Mutational analysis of a minibinder against a DUF6894 domain

The target is a DUF6894 domain-containing protein from Paracoccaceae.

Target sequence: MSARYYFHLVDSDNFIRDDFGALAIDLADAHRAAAEIIEEFKMEQAHRYNQWHDWKLVVTDDTEQFALILPLAD

Starting binder sequence: SLTKLGEKEDEDNNLIVTIMEDEDGDSYYLKIQRKSDELKGKTVEMDVTVNGTTYTVEVTFKPDGPDWVVVDLYPDDDEVTTFDVFVDNVYDSN

Folding the sequences together gives this model.
Amino acid sequence: MSARYYFHLVDSDNFIRDDFGALAIDLADAHRAAAEIIEEFKMEQAHRYNQWHDWKLVVTDDTEQFALILPLAD
Amino acid sequence: SLTKLGEKEDEDNNLIVTIMEDEDGDSYYLKIQRKSDELKGKTVEMDVTVNGTTYTVEVTFKPDGPDWVVVDLYPDDDEVTTFDVFVDNVYDSN
């Protein structure tokens, strides 16, 4: 059963809210989508890669419950 | 996936604190959530005790930010058996 998940980028000072979200088949699919978003964000912001150590991608479902937390830093 | 390991509500300060574990079991997180708009622009200092070990945590709720803050936690234990929260101070962030 697919569901809509919201992919927010946060650190101690910043919040980039995802107001649109994306459909995922299941949590594993949402996890793959989250990993792709992290890769794209790092590529688009490559000049700031030294600042990723505090950033996380927080994935919420349509009831605003936390589904995943993925740090951007390895 | 995230597993909720425990939750404490501080009714006096309108806070809910949840301890969560990543499915792989290697990472722990706190979700510190405000229940009131009164905490916008405030900084909260608290002691979070996990299995008898106390961690000092400080979070700021930005006026334009979400009603939650995520904090990394690094307990030594493989399992959370006790979880307590004590709010020490709440003050304006400016």

All structures and outcomes described here are computed, and none has been measured experimentally.

1. With M20->Y, in the binder's second strand, predicted binding is unchanged. Methionine rests against target F66, and tyrosine keeps that contact while hydrogen bonding to target Q65 and the F66 backbone. Further hydrogen bonds form elsewhere, although binder V70 leaves target K56. The added bonds bring no net benefit, and the starting design remains the baseline.

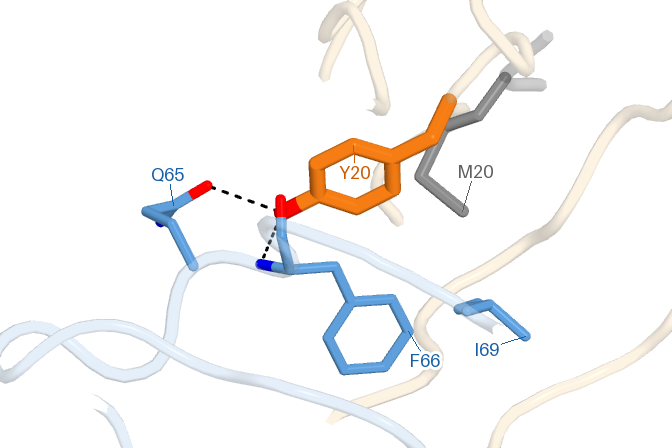
M20->Y near target Q65, F66 and I69, with the old side chain gray, the new one orange and target residues blue. The close-ups each come from a single predicted structure, whose polar contacts are dashed; a bond that most other predictions lack is treated as absent in the text.

2. M20->S/K31->M, in the second and third strands, makes predicted binding much weaker. Both original side chains lie against target F66. Methionine 31 still does and also reaches target I69, but the short serine loses touch with the target. Binder V70 leaves F66, and binder D67 approaches the like-charged target E64. Poorer coverage of F66 may be responsible, though the mutations cannot be separated.

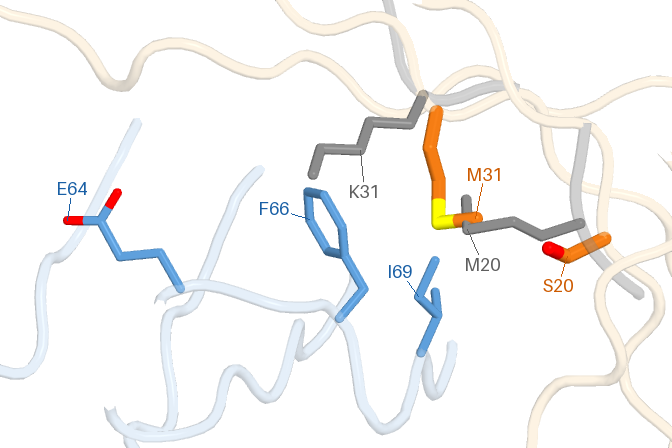
M20->S/K31->M near target E64, F66 and I69.

3. K62->R/V70->I, in a loop and the sixth strand, is predicted to be tolerated. Arginine replaces the lysine's salt bridge to target D13 with a hydrogen bond to its backbone. Isoleucine keeps the valine's contacts with target K56 and F66 and extends to I69. Both mutations conserve side-chain character, and neither is adopted.

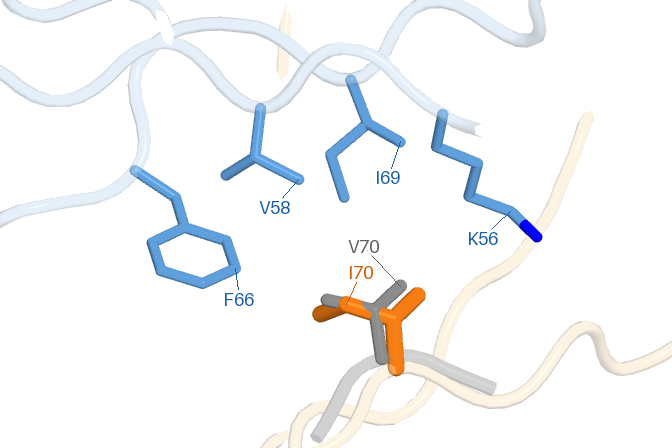
V70->I among target K56, V58, F66 and I69.

4. The variant P66->R/D72->N ranks far lower. In the baseline, the binder's loop proline touches target F15, while D72, in the sixth strand, forms a salt bridge with target K56. The variant cannot be placed reliably on the target. Neutral asparagine would give up the charge pairing, but the arginine may also contribute.

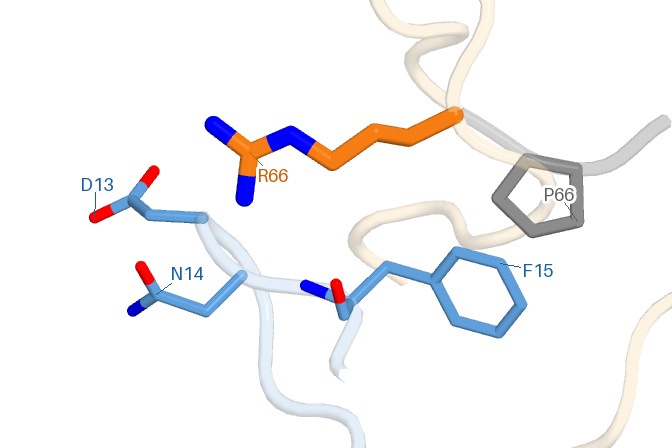
P66->R overlaid on the baseline pose, near target D13, N14 and F15.

5. P66->F improves predicted binding. Where proline meets only target F15, phenylalanine lies against H8, V10, F15 and R17, suggesting that the broad ring covers a surface too wide for proline. Binder W68 gives up its contact with F15, while binder K62 hydrogen bonds to the target D13 backbone and the binder D64 backbone to target R17. This variant becomes the baseline.

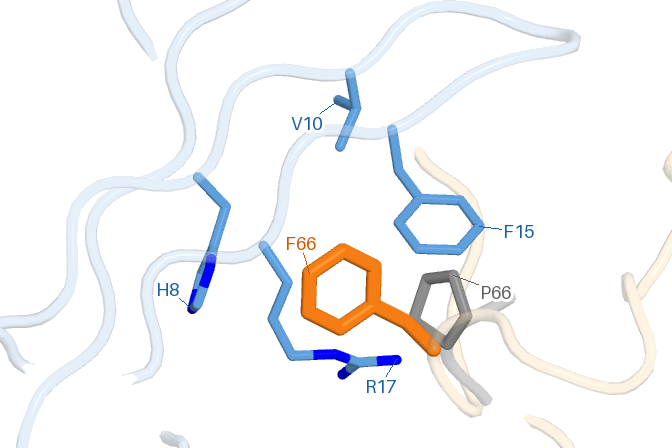
P66->F beside target H8, V10, F15 and R17.

6. With Y29->V/K62->Q, predicted binding is sharply reduced. The tyrosine, in the third strand, spans target K56 and I69, and the lysine engages target D13. No dependable arrangement of the complex emerges. Valine removes an aromatic surface and glutamine a positive charge, and this variant alone cannot show which matters.

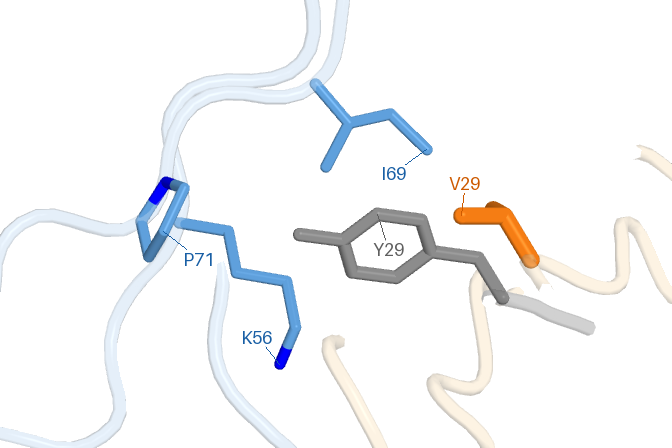
Y29->V overlaid on the baseline pose, near target K56, I69 and P71.

7. Predicted binding is weaker for K31->V/F66->P. Valine 31 preserves the lysine's contact with target F66, but the restored proline retreats to target F15, abandoning H8, V10 and R17. Binder W68 picks up H8 and F15, while binder V70 shifts from target F66 to I69. Loss of the ring is a plausible cause, consistent with variant 5, although valine may share responsibility.

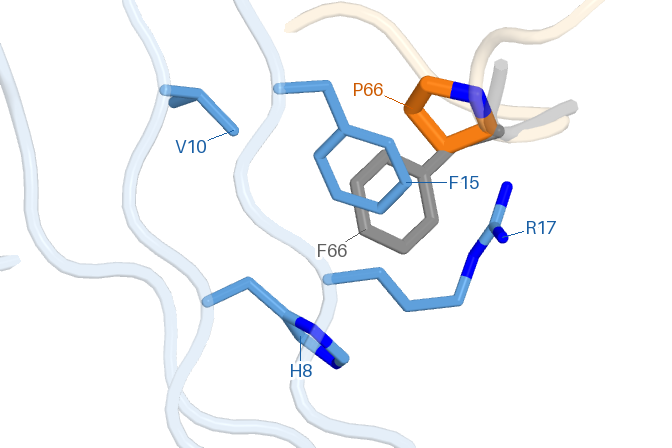
F66->P beside target H8, V10, F15 and R17.

8. M20->Y/K62->Q leaves predicted binding unchanged. Tyrosine again lies against target F66 and hydrogen bonds to Q65, whereas glutamine only grazes target D13 and loses the lysine's backbone hydrogen bond. The D13 interaction appears dispensable, unless the tyrosine compensates for it. The baseline is retained.

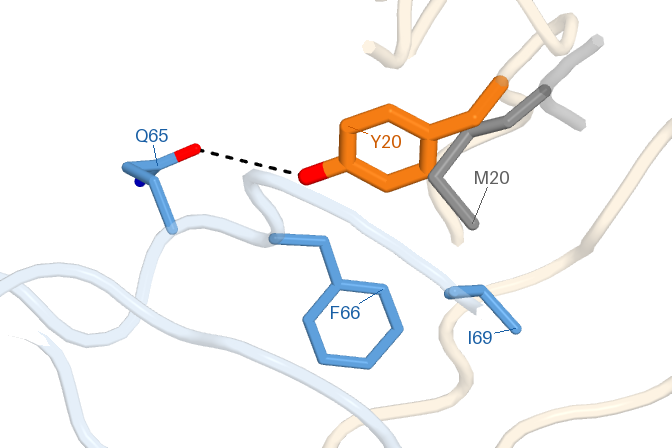
M20->Y near target Q65, F66 and I69.

9. Y29->V alone is predicted to be severely damaging. The tyrosine's contacts with target K56 and I69 give way to a complex with no reliable geometry. In this baseline, valine seems too small to replace the ring, which would suffice to explain variant 6.

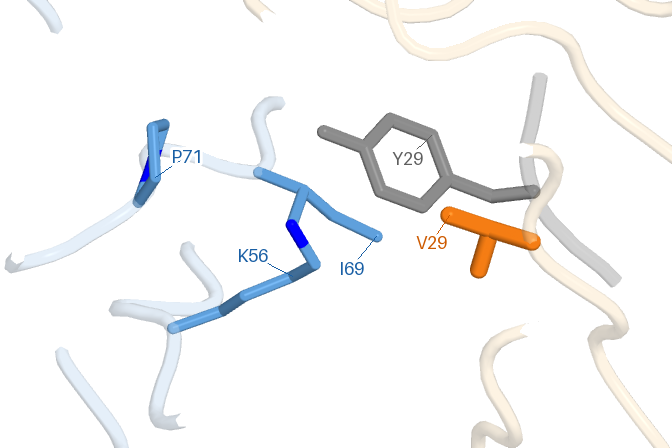
Y29->V near target K56, I69 and P71.

10. D22->N/Y29->V gives stronger predicted binding. Valine keeps target I69 but loses K56. In the second strand, D22 has no persistent partner, whereas asparagine rests against target I69 and hydrogen bonds to its backbone. Binder D24 also gains a hydrogen bond to target H31. Comparison with variant 9 credits the rescue to asparagine, probably because its amide can donate a hydrogen bond, which a carboxylate cannot. Both mutations enter the baseline.

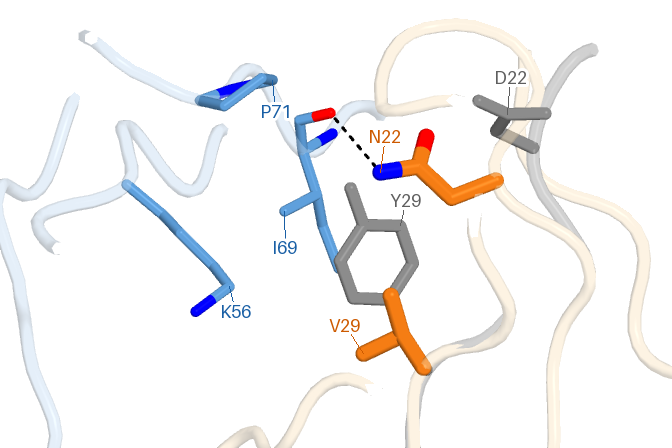
D22->N/Y29->V near target K56, I69 and P71.

11. W68->L, in the sixth strand, ranks far lower. Tryptophan covers target V10, V58 and F66, and with leucine the binder's placement becomes uncertain. Hydrophobicity alone appears insufficient here, as leucine probably cannot span the patch that the indole ring covers.

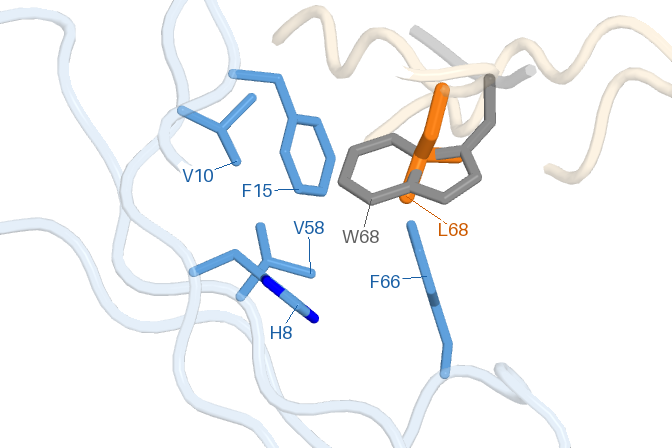
W68->L among target H8, V10, F15, V58 and F66.

12. The loop mutation D24->T greatly reduces predicted binding. Aspartate hydrogen bonds to H31, on a target helix, and touches target L70. The threonine variant finds no well-defined position on the target. Although polar, threonine is branched and uncharged, and may be unable to reproduce the carboxylate's bond to histidine.

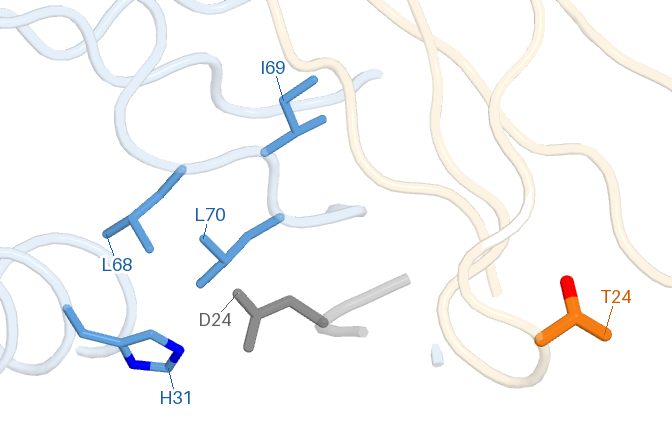
D24->T overlaid on the baseline pose, near target H31, L68, I69 and L70.

13. M46->V/V70->S is predicted to be highly damaging. Binder M46, in the fourth strand, makes no lasting contact with the target, while V70 sits against target K56 and F66. The variant's binding mode is unresolved. A small polar serine probably suits this site less well than valine or isoleucine, but M46->V could also disturb the binder's fold.

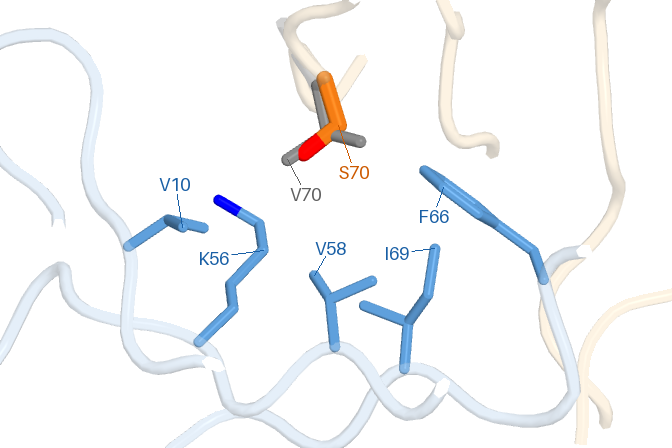
V70->S overlaid on the baseline pose, near target V10, K56, V58, F66 and I69.

14. For K31->E, predicted binding is much weaker. Lysine lies against target F66, and the glutamate variant yields no trustworthy complex. The mutation shortens the side chain and places negative charge beside an aromatic ring, not far from target E64. Either could be unfavorable, though the lysine's contact alone does not explain so large an effect.

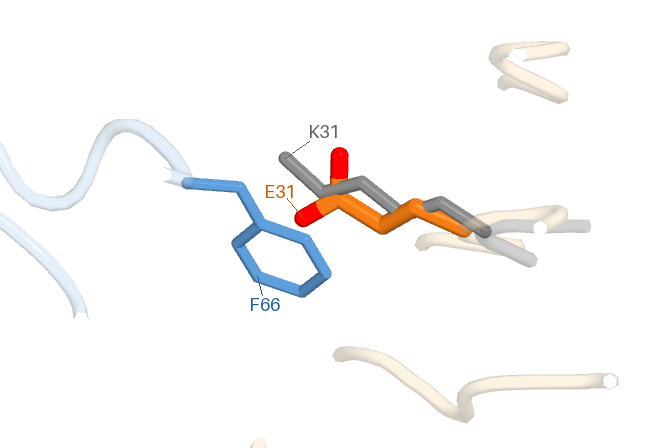
K31->E overlaid on the baseline pose, beside target F66.

15. D72->K ranks far below the baseline. Aspartate forms the salt bridge with target K56, and the lysine variant cannot be positioned with any certainty. Charge reversal presumably turns attraction into repulsion. Together with variant 4, this suggests that the position needs a negative charge.

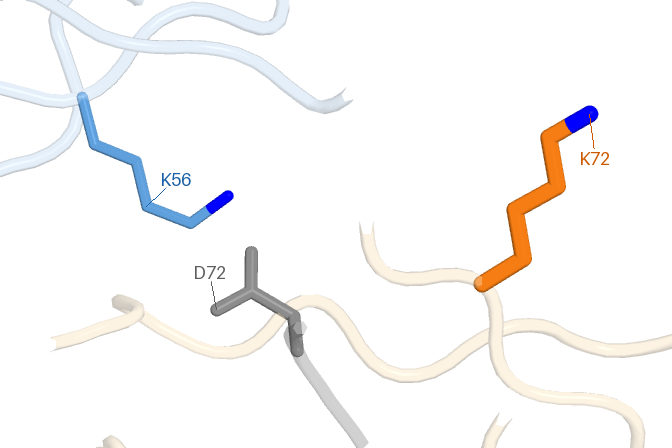
D72->K overlaid on the baseline pose, beside target K56.

16. With M20->E/D64->E, predicted binding is strongly reduced. In the binder's loop, glutamate 64 preserves the backbone hydrogen bond to target R17, but glutamate 20 keeps little of methionine's contact with target F66. Binder N22 no longer rests against target I69, and binder D67 nears the like-charged target E64. As in variant 2, a small or charged residue at position 20 is a likely cause, though it is not tested alone.

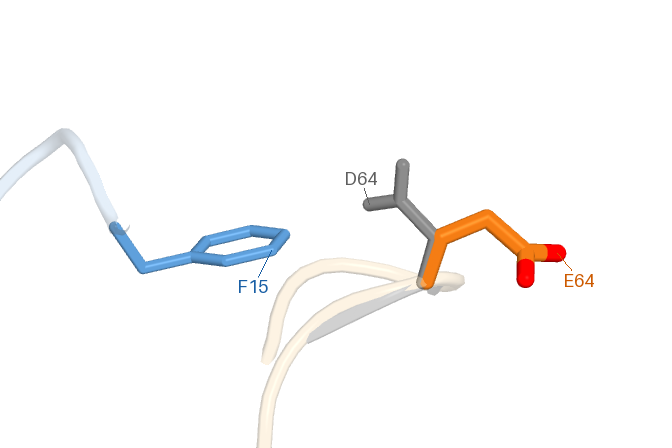
D64->E near target F15.

The best design is variant 10, which carries D22->N/Y29->V/P66->F. It ranks higher than the starting design, and its interface is predicted with confidence.

Final binder sequence: SLTKLGEKEDEDNNLIVTIMENEDGDSYVLKIQRKSDELKGKTVEMDVTVNGTTYTVEVTFKPDGFDWVVVDLYPDDDEVTTFDVFVDNVYDSN

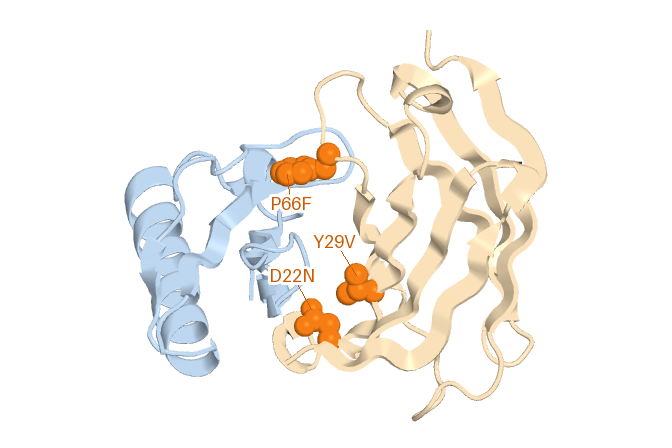
The final complex, with the target pale blue, the binder pale orange and side chains that differ from the start as orange spheres.

The predictions favor a binder that covers the target's exposed hydrophobic surface with large side chains. Binder W68 spans target V10, V58 and F66, and phenylalanine at binder position 66 covers target H8, V10, F15 and R17. Target F66 is further enclosed by binder L2, methionine or tyrosine at position 20, K31, and valine or isoleucine at position 70.

Specific polar partners complete the modelled interface: binder N22 for the target I69 backbone, D24 for target H31, and D72 for target K56. Binder position 62 appears more permissive, and extra hydrogen bonds do not necessarily help. The predictions disfavor leucine at binder position 68, threonine at 24, glutamate at 31 and lysine at 72, and, less certainly, serine or glutamate at 20 and serine at 70. Valine at position 29 is favored only in combination with N22, so a mutation must be judged together with its neighbors.